Target, an HPF/RaiA family ribosome-associated protein from Lysobacter: MPYTPEQIEAEFQRLSATLARVQARAGRGLDYELERRLDAHRRTLSDMVGADGAVLVLDTVNAGKQAMGQERPGDYLAAMETSRRTLALVLRRLRHRAEAA

Starting antibody Fv: VH: DVQLQESGPSLVKPSQTLSLTCSVTGDYNEFVPISWIRKFPGNRLEYMGYVFDDLYPRYNPSLKSRISITRDTSKNQYYLDLNSVTTEDTATYYCANAQYDYWGQGTLVTVSA VL: DIVLTQSPATLSVTPGNSVSLSCRASQSISDLLHWYQQKSHESPRLLIKYASTLVSGIPSRFSGSGSGTDFTLSINSVETEDFGMYFCQQLSGLPRTFGGGTKLEIK

Computed backbone of the complex, before any changes:
């Protein structure tokens, strides 16, 4: 059963909300609950977007985890935001390709 | 099924740019992310980076100043450029898809004066 | 970088016997580990993804286990076609890294 565009967008927004919490806590050490939420988002969204899109999901989650663990998280926060924005663009392109078919 | 094939020179002089092409054929869509990996003499593998379509290259930080991975949007070809090579860049170069279940056959590039 | 240490470096086995190959990560990588086989003059072949998921088309004598820092690839009843190099790869850290490999050879 394919996922609807609304379901995919909702999960992407949930990931985005978790990443905002990561940004707010960046540099203050690992937070097990946020790490767990990021891993859950990775599994769910990767299933929704398929194998090709899953690489960006993984990179986004990994940057978020590293931002939490680093004393100077700025580079990881930038990488996290870039990956998130790229994923949003990819989701838009995948949606348009499915509609054109 | 997807098939990947690397092509390019087998010998490059130090200080030059190493340029390789990964051609993707078979049953695929145009939105295929491609990674580059190399294997040094002595069986050490190194992830080099990937590109997703023409949007988002991600590089190994150790190569960031010298590497470029791009895609020709009108063809299903991906390009690796590695600048300012030395003999330490001698390796077999592979392209692979994002899941690593499809790999090219690899191409040995020797860097020698 | 996350370092993956594979042991032993070389493992000699008589066909029909079972073996286990180890991959240890320098920090926790959850289940984000893949296992590969590479025979002479061939490209790497993905065997196990995410520590324990067998890739479609790989013989069931291969299995993977572990989480966190300690991972094991097991081969039940090694066959002659299984000899070659085995690598682990982590996908948790940036950059992705590989272990140094274990050579499986005939005893």
């Amino acid at each position: 059963m394919p996922y609807t565009p609304e379901q995919i967008e909702a999960e992407f927004q949930r990931l985005s909300a978790t990443l905002a919490r990561v940004q707010a806590r960046a540099g203050r050490g690992l937070d097990y609950e946020l790490e767990r939420r990021l891993d859950a988002h990775r599994r769910t969204l990767s299933d929704m977007v398929g194998a090709d899109g899953a690489v960006l999901v993984l990179d986004t989650v990994n940057a978020g985890k590293q931002a939490m663990g680093q004393e100077r998280p700025g580079d990881y926060l930038a990488a996290m935001e870039t990956s998130r924005r790229t994923l949003a663009l990819v989701l838009r392109r995948l949606r348009h390709r499915a509609e054109a078919a | 099924d997807v098939q990947l094939q690397e092509s390019g020179p087998s010998l490059v002089k130090p200080s030059q740019t190493l340029s390789l092409t990964c051609s993707v054929t078979g049953d695929y869509n145009e939105f295929v992310p491609i990674s580059w990996i190399r294997k040094f003499p002595g069986n050490r593998l190194e992830y080099m980076g990937y590109v997703f379509d023409d949007l988002y290259p991600r590089y190994n930080p150790s190569l960031k100043s010298r590497i470029s991975i791009t895609r020709d949007t009108s063809k299903n070809q991906y390009y690796l450029d590695l600048n300012s090579v030395t003999t330490e860049d001698t390796a077999t170069y592979y392209c692979a898809n994002a899941q690593y279940d499809y790999w090219g056959q690899g191409t040995l590039v020797t860097v020698s004066a | 970088d996350i370092v993956l240490t594979q042991s032993p470096a070389t493992l000699s086995v008589t066909p029909g016997n079972s073996v286990s190959l180890s991959c240890r990560a320098s920090q926790s990588i959850s289940d984000l580990l893949h296992w590969y086989q590479q025979k002479s003059h061939e490209s790497p072949r993905l065997l196990i993804k995410y520590a324990s998921t067998l890739v479609s088309g790989i013989p069931s004598r291969f299995s993977g286990s572990g989480s966190g820092t300690d991972f094991t690839l097991s081969i039940n009843s090694v066959e002659t076609e299984d000899f070659g190099m085995y690598f682990c790869q982590q996908l948790s850290g940036l950059p992705r890294t590989f272990g140094g490999g274990t050579k499986l050879e005939i005893k």

The site is helical. It combines a nonpolar stretch (V55, L56, L58, L89, V90, L94) with acidic D52 and D59, polar N62 and flanking arginines (R42, R43, R93, R97). Antibody residues carry H: or L: for the heavy or light chain and are numbered sequentially along each; target residues have no prefix. All structures and binding changes here are computed, not measured. Each candidate is built on and compared with the baseline, the best design so far.

Candidate 1 combines H:L55I, L:D31N and L:G93V. In the starting design, L:D31 forms a salt bridge with R42, H:L55 grazes V90 and R93, and L:G93 grazes Q66. The set is predicted to be strongly deleterious and yields no reliable pose. Removing the charge opposite R42 is one possible cause, though the mutations cannot be separated.

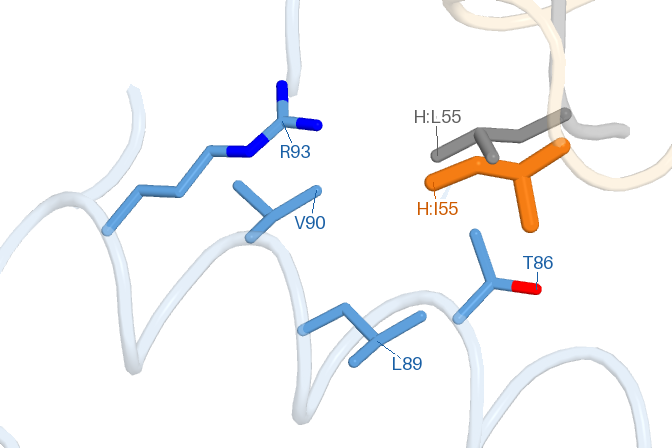
H:L55I near T86, L89, V90 and R93, with the old side chain gray, the new one orange and target residues blue. Dashes in these pictures mark polar contacts in a single prediction; some don't hold up in repeat predictions, and the text doesn't count them.

Candidate 2 carries H:V32F, H:F52I and H:Q99L. H:V32 only brushes D52, H:F52 lies against D52, G53, V55, L56 and V90, and H:Q99 contacts A51 and hydrogen-bonds to D52. It scores above the baseline and replaces it. H:F32 now packs against D52, H:I52 against L56 and H:L99 against A54, while L:L32 reaches R42 and H:R58 loses its salt bridge to D59. Nonpolar packing spread across the loops may suit this surface better than one broad ring contact.

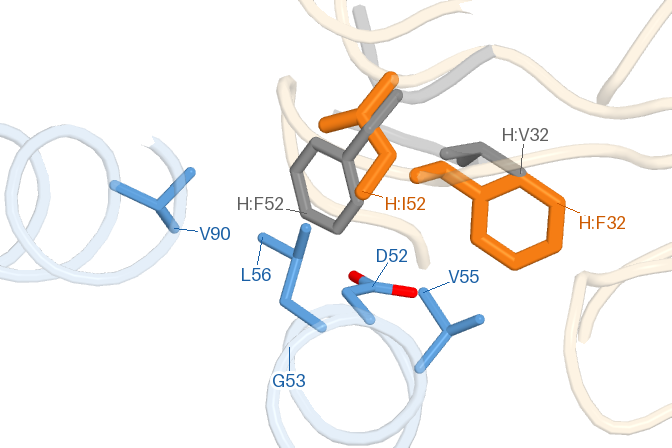
H:F52I and H:V32F with D52, G53, V55, L56 and V90.

Candidate 3 pairs H:L99D with L:S92H. H:L99 rests on A54, and L:S92 hydrogen-bonds to N62 through its backbone. The predicted effect is deleterious. H:H-chain position 99 now meets A51, and L:H92 keeps the backbone bond. A carboxylate probably fits poorly beside small nonpolar residues and near acidic D52, although the histidine may contribute.

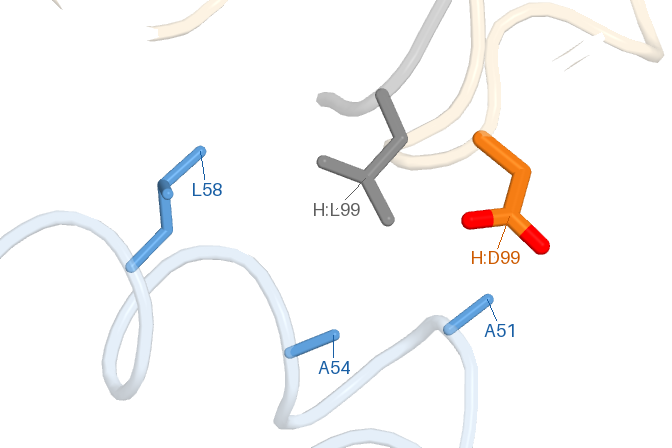
H:L99D with A51, A54 and L58.

Candidate 4 introduces H:N29D, L:D31Y and L:R96Q. In the baseline, H:N29 hydrogen-bonds to D52, L:D31 pairs with R42 and R43, and L:R96 pairs with D59. It scores far below the baseline, and the model cannot place it with confidence. Charge is a plausible explanation: the light chain gives up its salt bridges, and the heavy chain brings an acid toward D52.

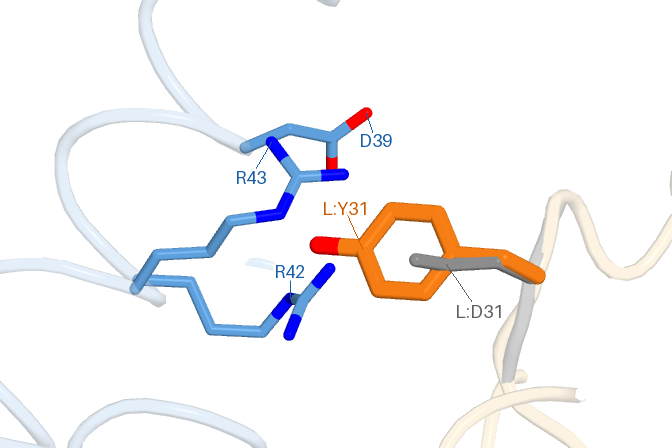
L:D31Y laid onto the baseline's pose, with D39, R42 and R43.

Candidate 5 makes H:P57K and L:S92A. H:P57 has no lasting target contact, and L:S92 makes the backbone bond to N62. The pair is predicted to be beneficial and becomes the baseline. L:A92 preserves that bond, which needs no particular side chain, H:K57 stays off the target, and H:P33 loses contact with D52. The contacts do not explain the gain.

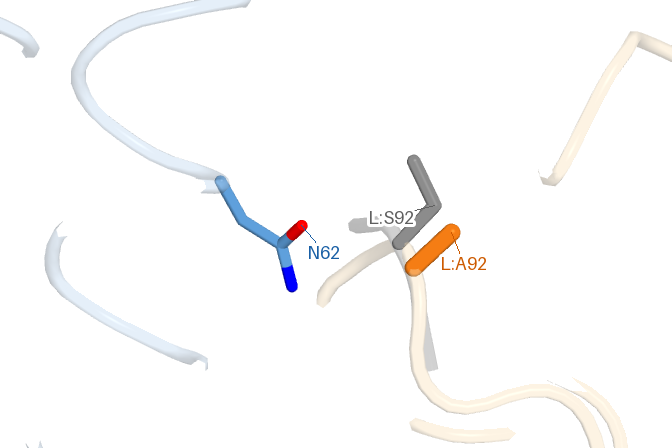
L:S92A beside N62.

Candidate 6 tests H:Y50D and L:L32I. H:Y50 packs against V55 and hydrogen-bonds to D59, while L:L32 lies against R42 and L58. This one scores below the baseline. H:D50 makes no stable contact, and L:I32 shifts to N62. Both positions lose their hydrophobic partners, and an aspartate near D59 is likely unwelcome. The return of the H:R58 salt bridge to D59 does not make up the difference.

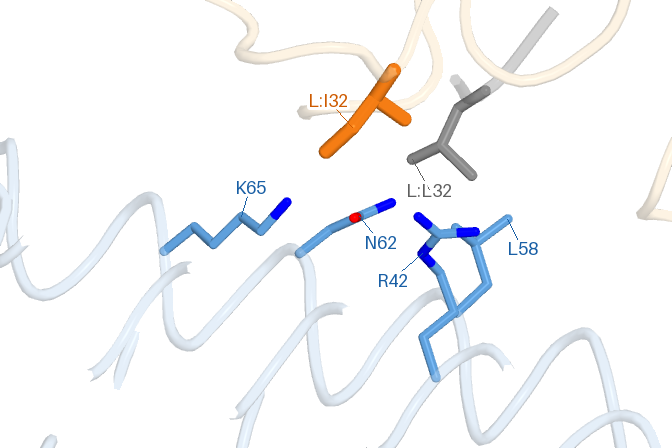
L:L32I with R42, L58, N62 and K65.

Candidate 7 combines H:Y56F and L:R96P. H:Y56 covers L56, T82, S83 and T86, and both it and L:R96 engage D59, by hydrogen bond and salt bridge respectively. The prediction is deleterious. H:F56 keeps most of the packing, but neither new residue reaches D59. That loss seems to outweigh salt bridges gained from H:R58 to D59 and H:D53 to R93.

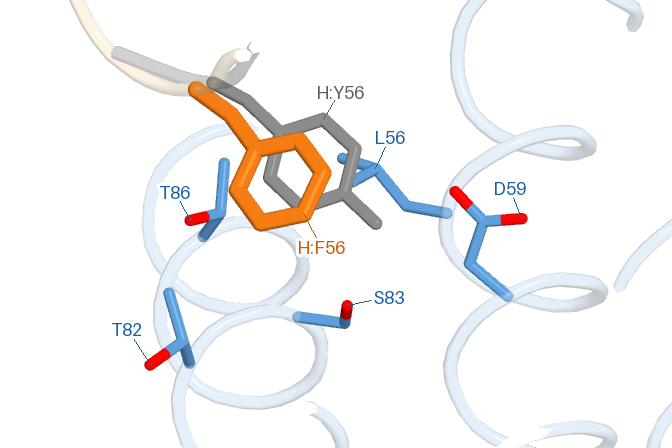
H:Y56F with L56, D59, T82, S83 and T86.

Candidate 8 carries L:Y50V and L:G93S. L:Y50 skims R42, and L:G93 has no consistent contact. It scores level with the baseline, which stays. L:V50 still skims R42, and L:S93 adds a hydrogen bond to Q66. A bond at the rim may gain little over bonding to water.

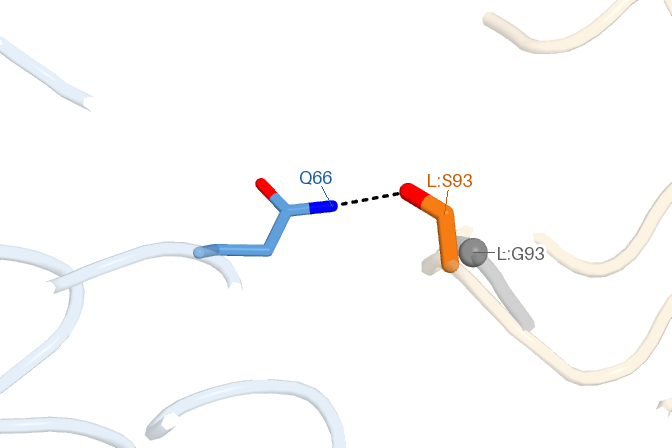
L:G93S beside Q66.

Candidate 9 makes H:F31N and H:Y56L. H:F31 sits on V90, R93 and L94, and H:Y56 spans L56 and the T82 to T86 patch while bonding to D59. The pair is predicted to be neutral and is not kept. H:N31 retains V90 and hydrogen-bonds to R93, whereas H:L56 makes only glancing contact. Gains elsewhere may compensate: H:D53 pairs with R93, H:R58 pairs with D59, and H:L55 meets T86. The tyrosine's bond to D59 thus appears dispensable here, where L:R96 remains.

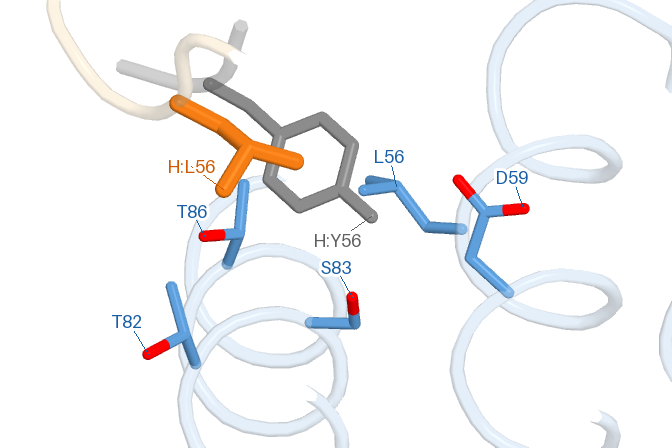
H:Y56L with L56, D59, T82, S83 and T86.

Candidate 10 changes CDR-H3 with H:A98G and H:D101E. H:A98 packs against V55, and H:D101 makes no regular contact. It scores above the baseline, and both mutations are carried forward. H:G98 only grazes V55, and H:E101 just reaches A51. Meanwhile H:F32 and H:P33 settle against D52, which loses its bond to H:N29. The benefit may be indirect, with the altered loop letting CDR-H1 sit closer.

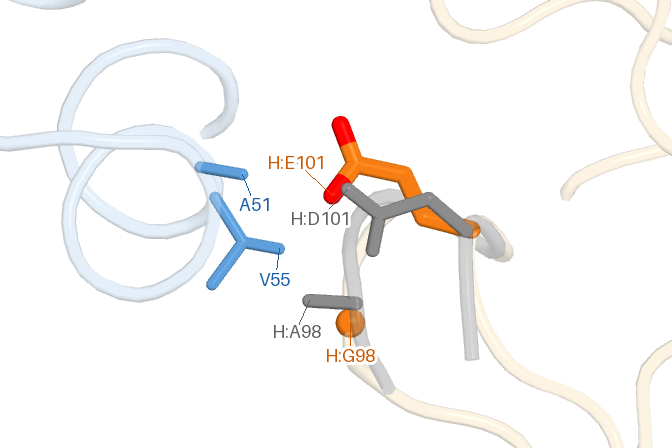
H:A98G and H:D101E with A51 and V55.

Candidate 11 pairs H:N29T with H:R58K. Both original residues now make only marginal contact, H:N29 with L94 and R97, and H:R58 with D59 and A79. The predicted result is neutral, so the baseline stands. H:T29 packs against L94, and H:K58 remains as loosely engaged as the arginine. Neither position seems to contribute much in this pose.

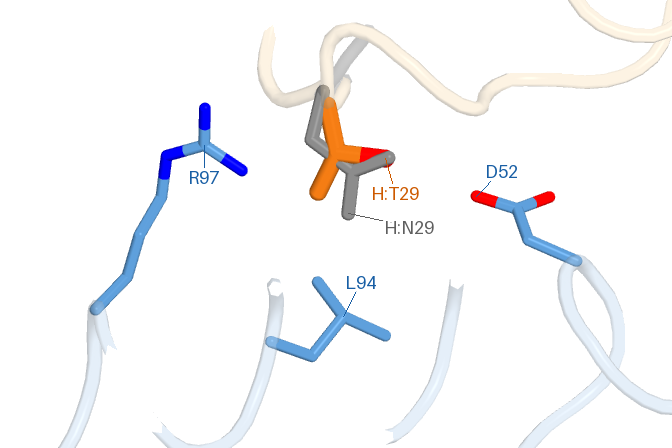
H:N29T with D52, L94 and R97.

Candidate 12 introduces H:L55Y, L:L32R and L:R96L. H:L55 contacts L89, L:L32 contacts R42 and L58, and L:R96 pairs with D59. The model rates the set strongly deleterious and finds no trustworthy pose. An arginine facing R42 could be repelled, the D59 salt bridge is removed, and tyrosine may crowd L89. Any of these could matter.

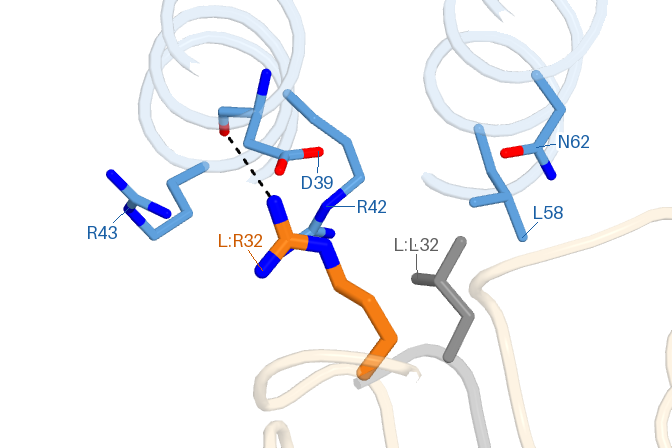
L:L32R with D39, R42, R43, L58 and N62.

Candidate 13 tests H:G98P and L:L91D. H:G98 brushes V55, while L:L91 packs against L58 and bonds to N62 through its backbone. It falls far below the baseline. L:D91 keeps both contacts but presses a charge against nonpolar L58, which is probably costly. H:P98 leaves the target and may distort its loop, and heavy-chain packing on D52, L89 and L94 is lost.

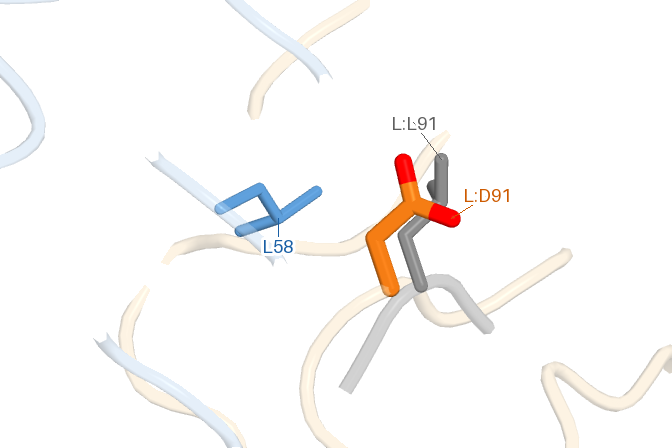
L:L91D beside L58.

Candidate 14 carries H:Y56Q and L:L94V. H:Y56 lies across L56, T82, S83 and T86 and bonds to D59; L:L94 has no persistent contact. The combination is predicted to be deleterious. H:Q56 hydrogen-bonds to S83 and T86 but gives up L56, T82 and D59, while L:V94 stays clear and H:L55 loses L89. Since leucine was tolerated in candidate 9, this position may prefer a hydrophobic side chain, though neither substitution was tested alone.

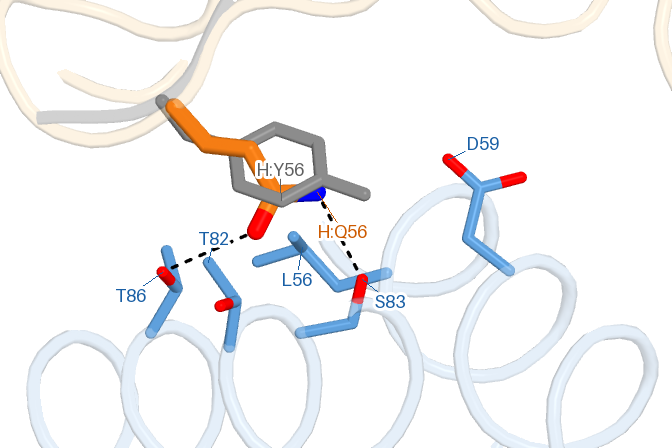
H:Y56Q with L56, D59, T82, S83 and T86.

Candidate 15 combines H:R58K with L:V55M. H:R58 lightly touches D59 and A79, and L:V55 has no stable contact. It scores about the same as the baseline and is set aside. The contacts are unchanged, consistent with conservative swaps outside the core of the interface.

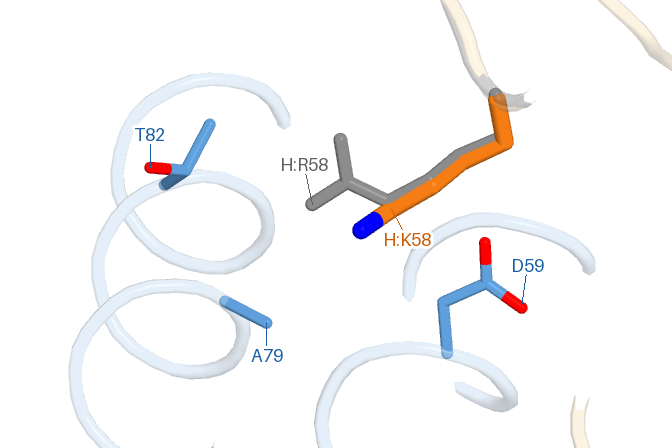
H:R58K with D59, A79 and T82.

Candidate 16 makes L:D31E and L:L32F. L:D31 pairs with R42, and L:L32 packs against R42 and L58. The result scores below the baseline. L:E31 reaches both R42 and R43 but also approaches the like charge of D39. L:F32 adds contact with N62, and H:Y56 loses its bond to D59. Repulsion or extra bulk may outweigh the added contacts.

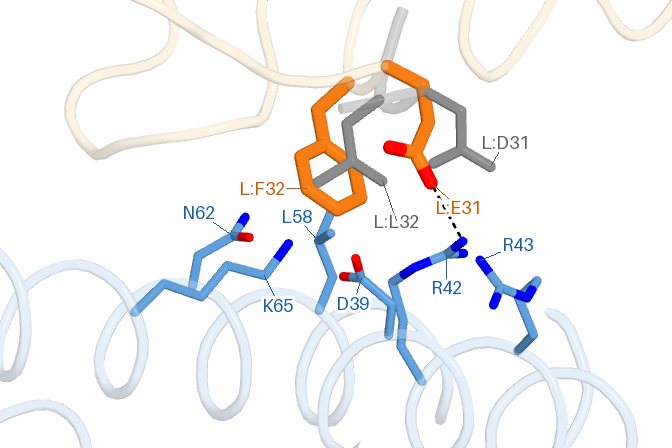
L:L32F and L:D31E with D39, R42, R43, L58, N62 and K65.

The best design is candidate 10, which has a confidently predicted interface and scores far above the start. It carries H:V32F, H:F52I, H:P57K, H:A98G, H:Q99L, H:D101E and L:S92A.

Final sequence: VH: DVQLQESGPSLVKPSQTLSLTCSVTGDYNEFFPISWIRKFPGNRLEYMGYVIDDLYKRYNPSLKSRISITRDTSKNQYYLDLNSVTTEDTATYYCANGLYEYWGQGTLVTVSA VL: DIVLTQSPATLSVTPGNSVSLSCRASQSISDLLHWYQQKSHESPRLLIKYASTLVSGIPSRFSGSGSGTDFTLSINSVETEDFGMYFCQQLAGLPRTFGGGTKLEIK

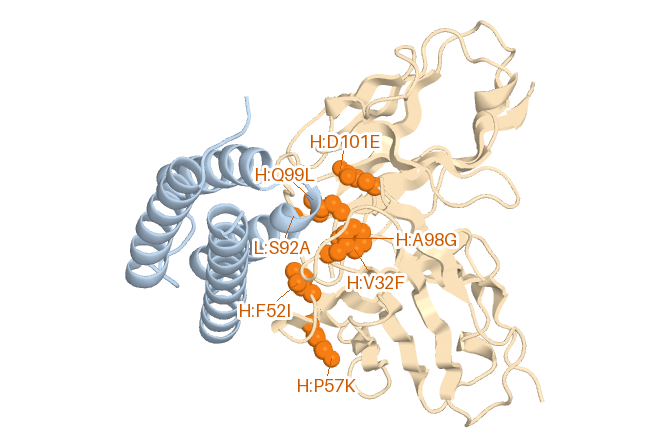
The final complex, with the target pale blue, the binder pale orange and side chains that differ from the start as orange spheres.

The predictions favor a hydrophobic center with matched charges around it. H:I52 and H:Y56 cover L56, H:P33, H:Y50 and H:L99 cover V55, and the leucines L:L32 and L:L91 cover L58. H:F31 and H:L55 extend the packing to the L89 to L94 stretch, although asparagine is tolerated at H:31 in one combination. D52 takes packing from H:F32 and a hydrogen bond from H:N97, and N62 bonds to the light-chain backbone.

Among the charges, the model favors arginine at L:96 facing D59 and a short acid at L:31 facing R42; H:E30 also pairs with R97. Every candidate that replaces L:D31, L:L32 or L:R96 scores lower, though always with other mutations present. The predictions argue against acids at H:50, H:99 and L:91, against like charges near R42 or D39, and against trading nonpolar packing at the center for peripheral hydrogen bonds.